User: A tryptophan sits in a helix at this site on BamD from Halomonas, a protein involved in outer membrane protein assembly. What surrounds it, and how does an 82-residue minibinder meet the site?

Target: MEPAFEARGVDDVEPALEALIAETREGGEWGSHTGAYEAAFDAIDGALQTVDTDLLGDVRFQSRVQLALLRQAMAEYDEAIGEDGEFVNVLEYQDSFGFVQTAKELLEQHADLYDDETRETLLDAYDQTLTAWPSAVAPETPVMTPGELSASLFQLEATLGEY

Starting binder: QKPTLRTLILRLAVNALKKKPPFQQAIDNVDDDDDPEDIIAAAAKADDDDDDDRRQVYVSLARALPKAFRIVSNAAEDVEDQ

Predicted complex (target, then binder):
Amino acid sequence: MEPAFEARGVDDVEPALEALIAETREGGEWGSHTGAYEAAFDAIDGALQTVDTDLLGDVRFQSRVQLALLRQAMAEYDEAIGEDGEFVNVLEYQDSFGFVQTAKELLEQHADLYDDETRETLLDAYDQTLTAWPSAVAPETPVMTPGELSASLFQLEATLGEY
Amino acid sequence: QKPTLRTLILRLAVNALKKKPPFQQAIDNVDDDDDPEDIIAAAAKADDDDDDDRRQVYVSLARALPKAFRIVSNAAEDVEDQ
């Protein structure tokens, strides 16, 4: 385990973000919060200083980020649908949509990291998966159950997981 | 302008928020390619009848940043361990 990176990153970043959250509860204008945001990003930059910036062009890194977004999307979608198969939380529906969309956007922005067949497989699987969200407004009846979404995500996860 | 890990973290946090109604209405005219700090500024400047909506922008972003940071840092750590 590499505790120095994770421990330093969490220890430095979380207090700065808690201070930002506490300051923003008071409301007010963006300019009054600039210092707290700068402190939070200074902490993030410090935590990242040991990380190689060439990672942005590394297919393993990009695939790991997409996987993490997809796992977050699955968790949010599972919470959005109750035992009766109906939506019980529209905000979690919307979060899951945003996570999958963001993962696809990262693939598109870094498409040249993937060979043509892998890229096409991923794009087709993203498009199939995105049918679960016909719009930002949750449909009256879910297009996919959590089990169906999990099955759809599996192809993405299996392909991305090979990196 | 060259992307950075900071910019990625910020974009992940912003994109996780975009589908929520206050952000979606505030940023409908903002380009997806825009600098994530400009997207945040546009959402925070959205004219509304209530200062609570602006506070929700700031609080929502501050809650999303730890998740975005952990996603990036965990991915970086996983690659480094290979």
């Amino acid at each position: 385990m590499e505790p120095a990176f994770e421990a330093r990153g969490v220890d430095d970043v979380e207090p700065a973000l808690e201070a930002l959250i506490a300051e923003t509860r008071e409301g007010g204008e963006w300019g009054s919060h600039t210092g707290a945001y700068e402190a939070a990003f200074d902490a993030i930059d410090g935590a990242l200083q040991t990380v190689d910036t060439d990672l942005l062009g590394d297919v393993r890194f990009q695939s790991r980020v997409q996987l993490a977004l997809l796992r977050q999307a699955m968790a949010e979608y599972d919470e959005a649908i109750g035992e009766d198969g109906e939506f019980v939380n529209v905000l979690e529906y919307q979060d899951s949509f945003g996570f999958v969309q963001t993962a696809k956007e990262l693939l598109e922005q870094h498409a040249d990291l993937y060979d043509d067949e892998t890229r096409e497989t991923l794009l087709d699987a993203y498009d199939q998966t995105l049918t679960a969200w016909p719009s930002a407004v949750a449909p009256e009846t879910p297009v996919m159950t959590p089990g169906e979404l999990s099955a759809s995500l599996f192809q993405l996860e299996a392909t991305l997981g090979e990196y | 302008q060259k992307p950075t890990l900071r910019t990625l973290i910020l974009r992940l946090a912003v994109n996780a928020l975009k589908k929520k109604p206050p952000f979606q209405q505030a940023i409908d005219n903002v380009d997806d390619d825009d600098d994530p700090e400009d997207i945040i500024a546009a959402a925070a400047k959205a004219d509304d009848d209530d200062d609570d909506d602006r506070r929700q922008v700031y609080v929502s972003l501050a809650r999303a940043l730890p998740k975005a940071f952990r996603i990036v840092s965990n991915a970086a750590e996983d690659v480094e361990d290979q």

Model: That tryptophan, the target's W30, belongs to a largely helical surface where hydrophobic residues such as L17, Y37, F41 and F61 lie among many acidic ones. The binder meets it mainly with its first and fourth helices. All structures and changes in binding here come from computation, not experiment. Each mutant carries replacements in the binder and is compared with the template, the best design so far.

User: What does Y58R/P66Q do? Y58 packs against the target's W30 and H33 and hydrogen-bonds to the W30 backbone, while P66 rests on its L17.

Model: This mutant is a better predicted binder and becomes the template. R58 lies against the target's T24 and W30 and bonds to the G28 and Y37 backbones. Q66 packs on the target's L17 and I21 and hydrogen-bonds to E14 and E18. Those bonds, and removing a proline from helix 4, may help, though the replacements cannot be credited separately.

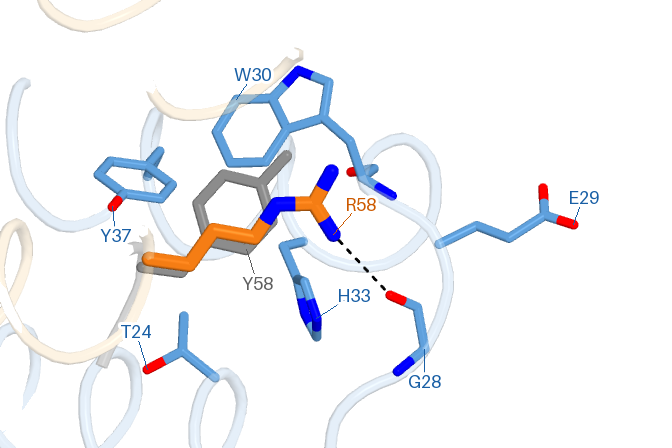
Y58R beside the target's T24, G28 and W30, with the old side chain gray, the new one orange and target residues blue. Throughout, dashed lines are the polar contacts of just the one model drawn; the discussion ignores those that don't recur across predictions.

User: And R58P, replacing the arginine that lies on the target's T24 and W30 and bonds to G28?

Model: That gives a poorer predicted binder, so R58 stays. Proline still touches the target's T24 and W30 and adds H33, but the G28 bond goes, as does the one between binder Q66 and target E14. Proline cannot donate a hydrogen bond and may also distort the helix.

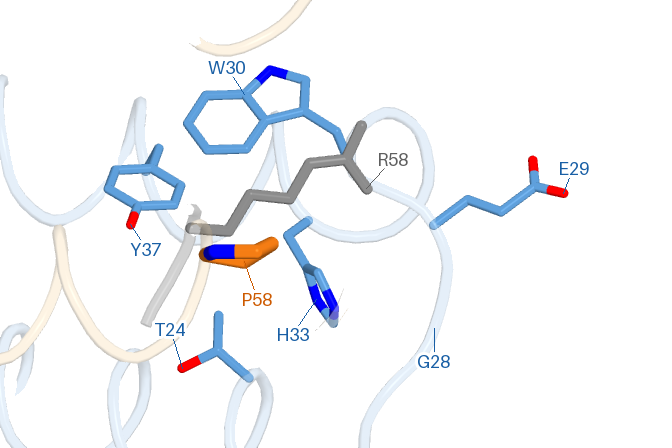
R58P with the target's T24, G28, W30 and H33.

User: How about L12F/E37D? L12 touches the target's L69, and E37 its F41.

Model: The result is a far poorer predicted binder. The binder shifts on the target, and neither new residue holds a steady contact. Phenylalanine may be too bulky, or aspartate too short, but the pair leaves the cause open.

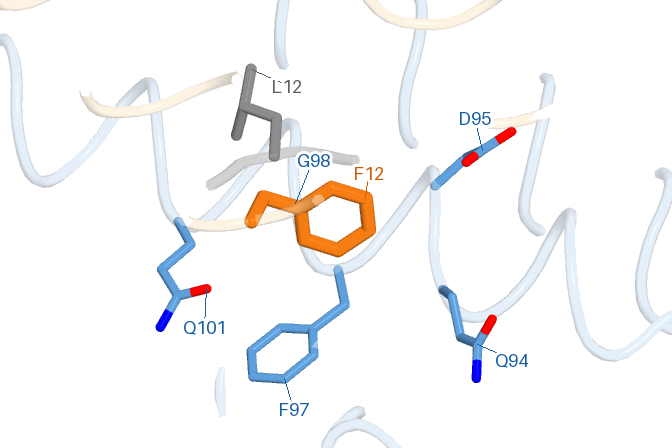
L12F near the target's D95, F97 and Q101, with the old binder overlaid on the new pose.

User: In K19M/E77W, K19 lies on the target's Q94 and F97 and bonds to Q101, while E77 grazes its E6. What follows?

Model: It is about as good a predicted binder as the template, which stays. M19 packs against the target's F97 and Q101 without the hydrogen bond, and W77 reaches its A4 and R8. The new packing may simply offset what is lost.

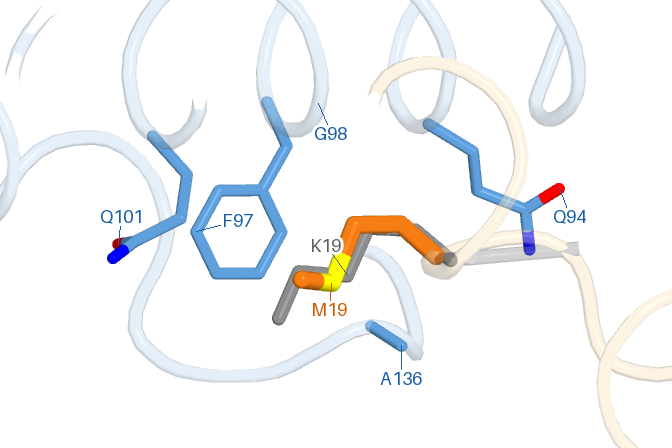
K19M beside the target's Q94, F97 and Q101.

User: K20 forms a salt bridge with the target's D95. What about K20R?

Model: Arginine makes a better predicted binder, and the template now carries it. R20 keeps the bridge and also packs on the target's L91. Its longer side chain and flat, charged tip probably let it serve both neighbours at once.

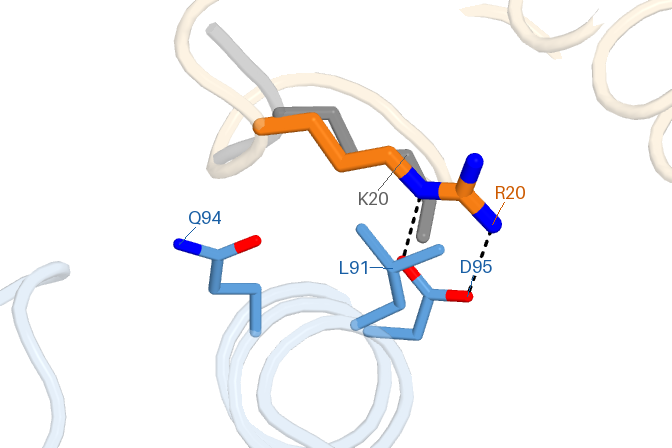
K20R with the target's L91, Q94 and D95.

User: What happens with A62H/V79F? A62 sits against the target's L20 and I21, and V79 against its L55, R60 and F61.

Model: Together they yield a much poorer predicted binder. H62 adds a hydrogen bond to the target's T24, while F79 trades the target's F61 for D58. Binder V72 loses F61 too. Weaker packing on that ring is a plausible cause, though both replacements are suspects.

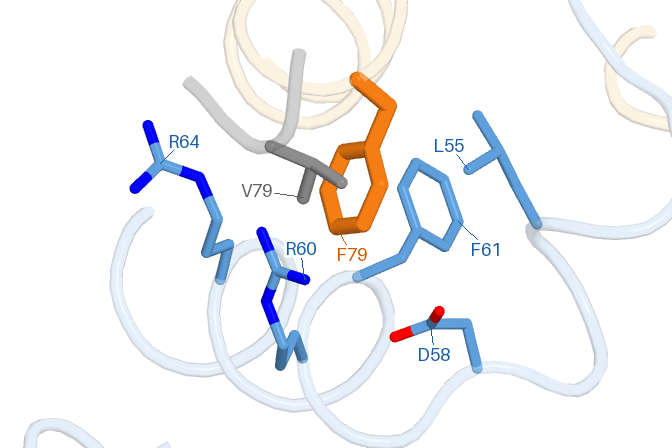
V79F among the target's L55, D58, R60 and F61.

User: And A16N/S73W, where A16 touches the target's F99 and S73 its F5?

Model: The mutant is neither a better nor a poorer predicted binder, and is set aside. N16 still meets the target's F99, and W73 spreads over its V10, A47 and V51. Covering more hydrophobic surface evidently need not bring a gain.

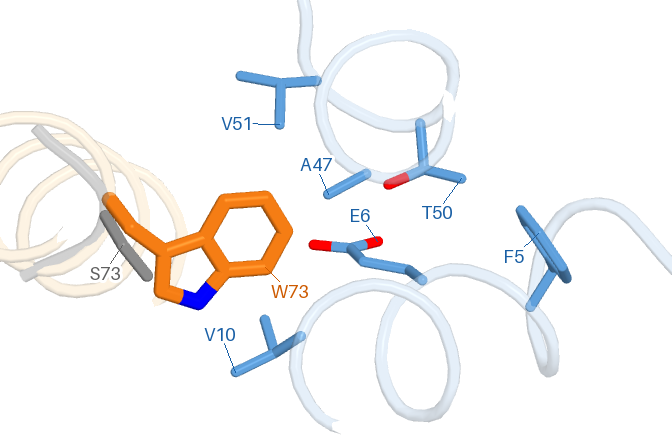
S73W with the target's F5, V10, A47 and V51.

User: How does K19A/Q66Y fare? K19 lies on the target's Q94 and F97, while Q66 bonds to its E14 and E18 and packs on L17 and I21.

Model: It is a poorer predicted binder. A19 reaches only the target's Q94. Y66 keeps the packing but makes neither hydrogen bond. Losing those bonds, or the cover over the target's F97, could account for the drop.

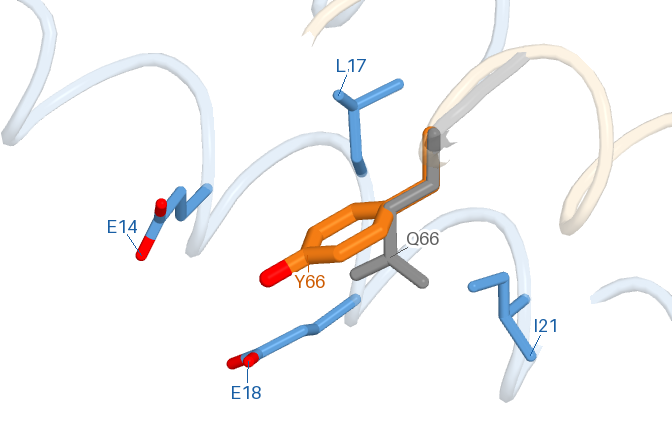
Q66Y facing the target's E14, L17, E18 and I21.

User: What of Q56N/E80R? Q56 only brushes the target's L91, and E80 lies against its M1 and the like-charged E2.

Model: Here the mutant is a better predicted binder, and both replacements enter the template. N56 has no lasting contact, while R80 forms a salt bridge with the target's E6. Elsewhere, binder D53 pairs with target R25, and binder N15 bonds to target T102. Turning repulsion into attraction is the likeliest reason, although N56 could contribute by reshaping its loop.

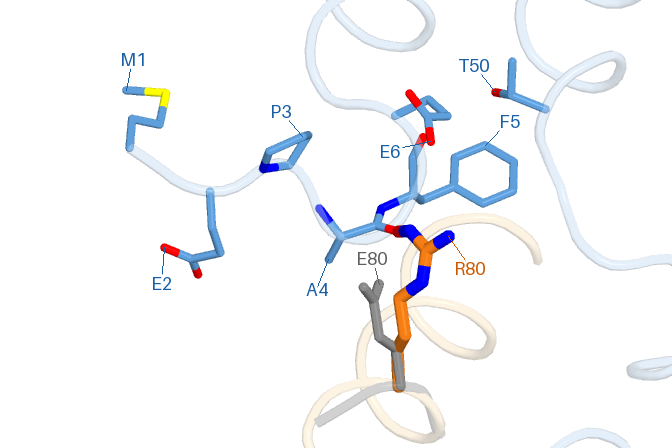
E80R near the target's M1, E2 and E6.

User: In L61K/A62L, L61 hardly reaches the target's Y37, and A62 rests on its L20 and I21. What is the effect?

Model: A far poorer predicted binder results. K61 finds no stable partner, and L62 extends to the target's T24. The bond from binder N15 to target T102 disappears. Lysine may be a poor fit beside this hydrophobic face, or leucine's branched shape may be awkward, but neither is isolated.

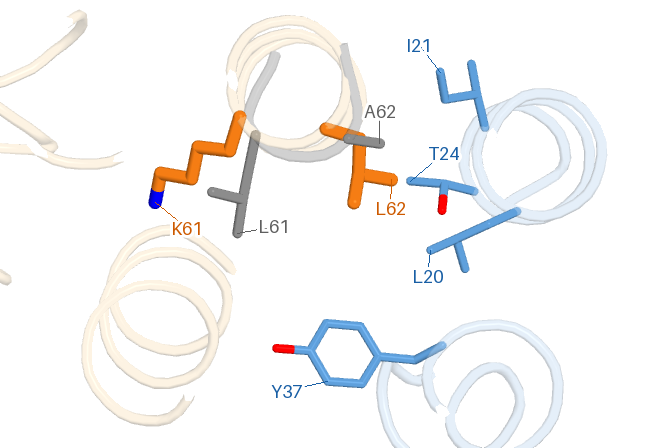
A62L and L61K beside the target's L20, I21, T24 and Y37.

User: And R11Q/A44K? R11 has no regular contact with the target, and A44 packs on its W30 and Y37.

Model: This is an essentially equivalent predicted binder, so the template stands. Q11 also stays clear of the target, and K44 meets the same two rings. Lysine's carbon chain can presumably lie along them as the methyl group does.

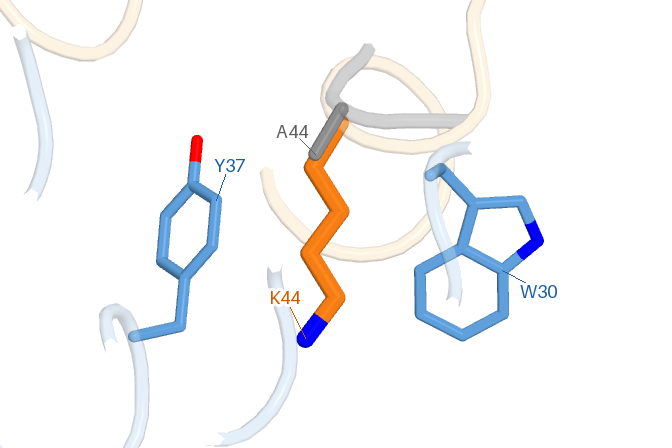
A44K against the target's W30 and Y37.

User: What about V79F alone, replacing the valine that touches the target's L55, R60 and F61?

Model: By itself it makes a poorer predicted binder. F79 again leaves the target's F61 for D58, and binder R6 and I9 lose the target's L48. The ring seems too large for the space that valine fills.

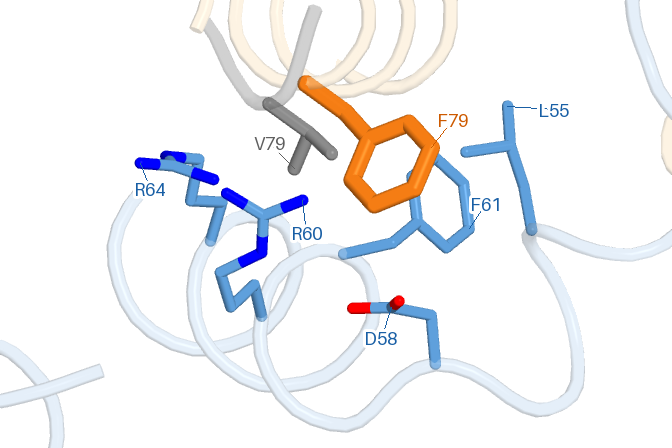
V79F with the target's L55, D58, R60 and F61.

User: And A62H alone, where alanine meets the target's L20 and I21?

Model: That leaves a comparable predicted binder, and A62 is retained. H62 keeps both contacts, bonds to the target's T24 and reaches its Y37, while binder L65 loses Y37 and Q66 loses I21. Gains and losses may cancel. This points to V79F as the main liability in their pairing, and shows that position 62 can accept something larger than alanine.

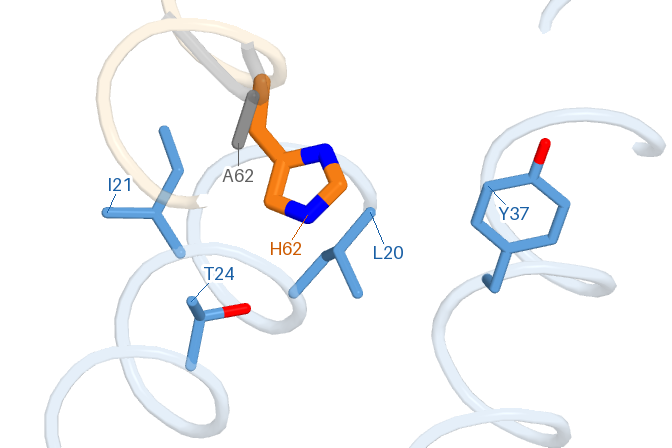
A62H among the target's L20, I21, T24 and Y37.

User: How does L5I/I40E compare? L5 nestles among the target's L48, V51, L55, L56 and F61, and I40 skims its Y37 and F41.

Model: It comes out a poorer predicted binder. I5 loses the target's V51, and E40 hydrogen-bonds to its T34 and the H33 backbone. Binder R6 and I9 slip off the target's L48. The new bonds may not repay the cost of placing a charge near aromatic rings, though I5 could share the blame.

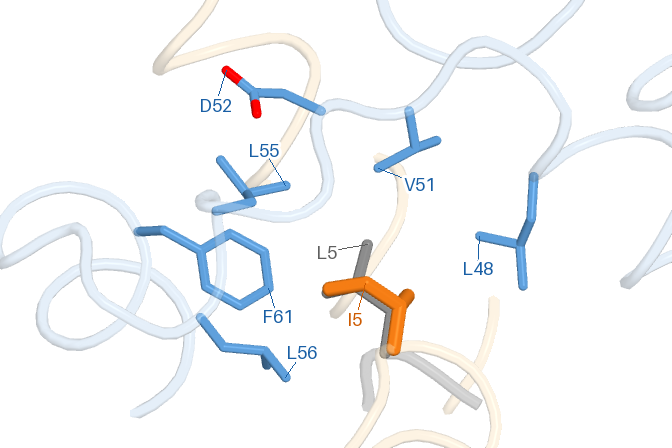
L5I among the target's L48, V51, L55, L56 and F61.

User: What does A44K do on its own, at the alanine lying on the target's W30 and Y37?

Model: The mutant is no better or poorer a predicted binder, so A44 remains. K44 touches both rings and gains no charged partner. As R11Q/A44K behaves similarly, R11Q probably matters little too.

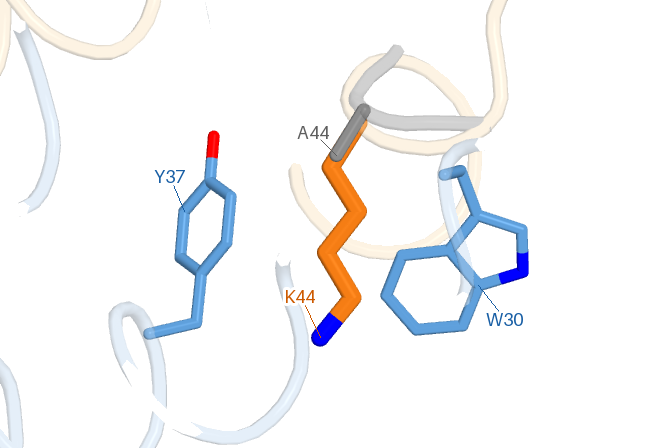
A44K beside the target's W30 and Y37.

User: And P36V/I40E? P36 makes no consistent contact, and I40 lightly touches the target's Y37 and F41.

Model: This pair produces a much poorer predicted binder. V36 packs on the target's Y37 and F41, while E40 touches only Y37, with no hydrogen bonds. Both mutants containing E40 fall behind, which casts suspicion on the glutamate. Losing proline near the start of helix 3 may add to the damage.

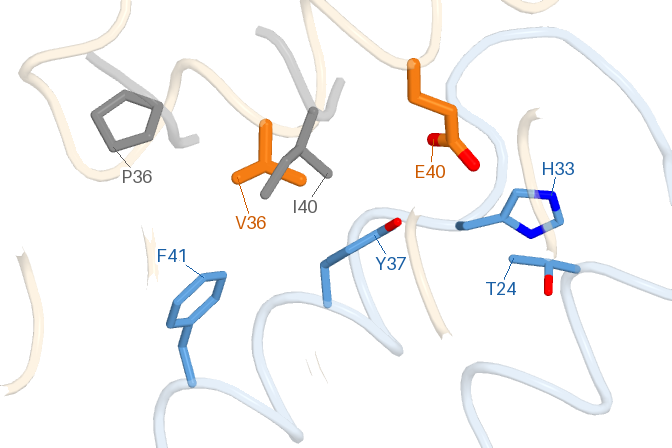
I40E and P36V near the target's H33, Y37 and F41, with the old binder overlaid on the new pose.

User: A16 packs on the target's F99. What does A16Q bring?

Model: An equally good predicted binder, so the template is unchanged. Q16 touches the target's F99 and nothing new. Like asparagine there, it apparently has room but no partner for its amide.

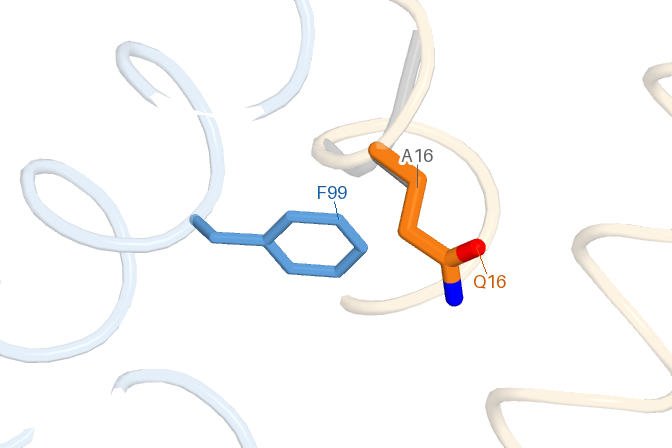
A16Q next to the target's F99.

User: What about L5I alone, in the cluster formed by the target's L48, V51, L55, L56 and F61?

Model: It is much the same as a predicted binder, and L5 stays. I5 loses the target's V51 and L55 but holds the other three, which seems to suffice. That makes I40E the likelier cause of the decline in L5I/I40E.

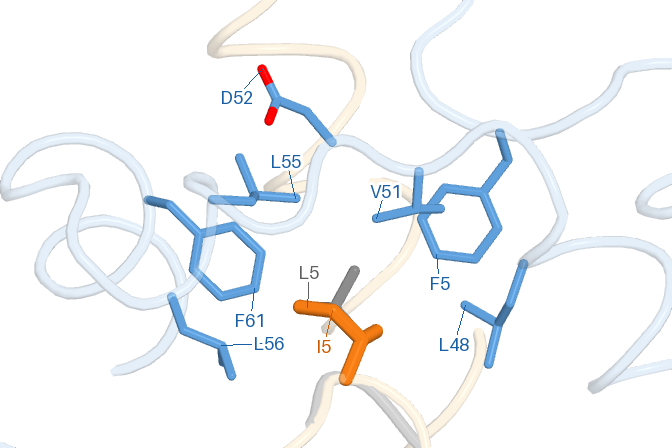
L5I with the target's L48, V51, L55, L56 and F61.

User: Which design is best overall?

Model: The one carrying K20R/Q56N/Y58R/P66Q/E80R. It is a far better predicted binder than the starting design, and its interface is modelled with confidence.

Final binder: QKPTLRTLILRLAVNALKKRPPFQQAIDNVDDDDDPEDIIAAAAKADDDDDDDRRNVRVSLARALQKAFRIVSNAAEDVRDQ

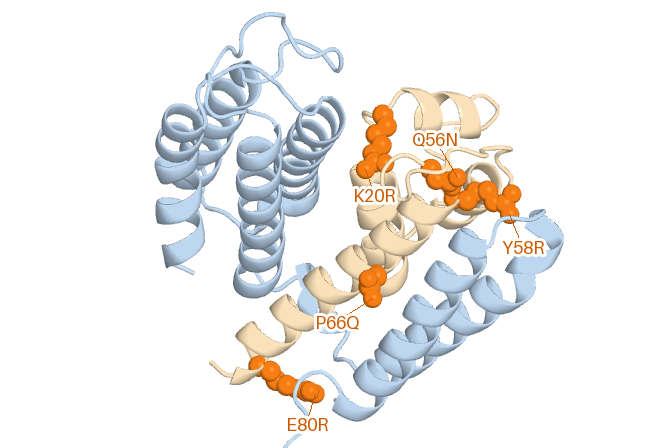
The whole final complex, with the target pale blue, the binder pale orange and side chains that differ from the start as orange spheres.

User: So what does this target want from a binder?

Model: The predictions favor a fitted hydrophobic core. Binder L5, L8, V72, A75 and V79 gather around the target's F61, while L12, L65 and F69 cover its L69, Y37, F41 and L17. Position 5 accepts leucine or isoleucine, and position 79 prefers compact valine to phenylalanine.

Around that core, they favor long polar side chains that both pack and bond: binder R20 at the target's L91 and D95, R58 at its W30 and G28, and Q66 at its L17, E14 and E18. Binder R80 suits the target's acidic N-terminus. Only R20's gain is shown in isolation.

The predictions argue against proline at binder position 58 and phenylalanine at 79. Less certainly, since they come in pairs, they disfavor glutamate at 40 and the combinations L12F/E37D, K19A/Q66Y and L61K/A62L. Larger side chains at 16 and 44, or histidine at 62, are tolerated without predicted benefit, so extra contact alone is no reason to keep a replacement.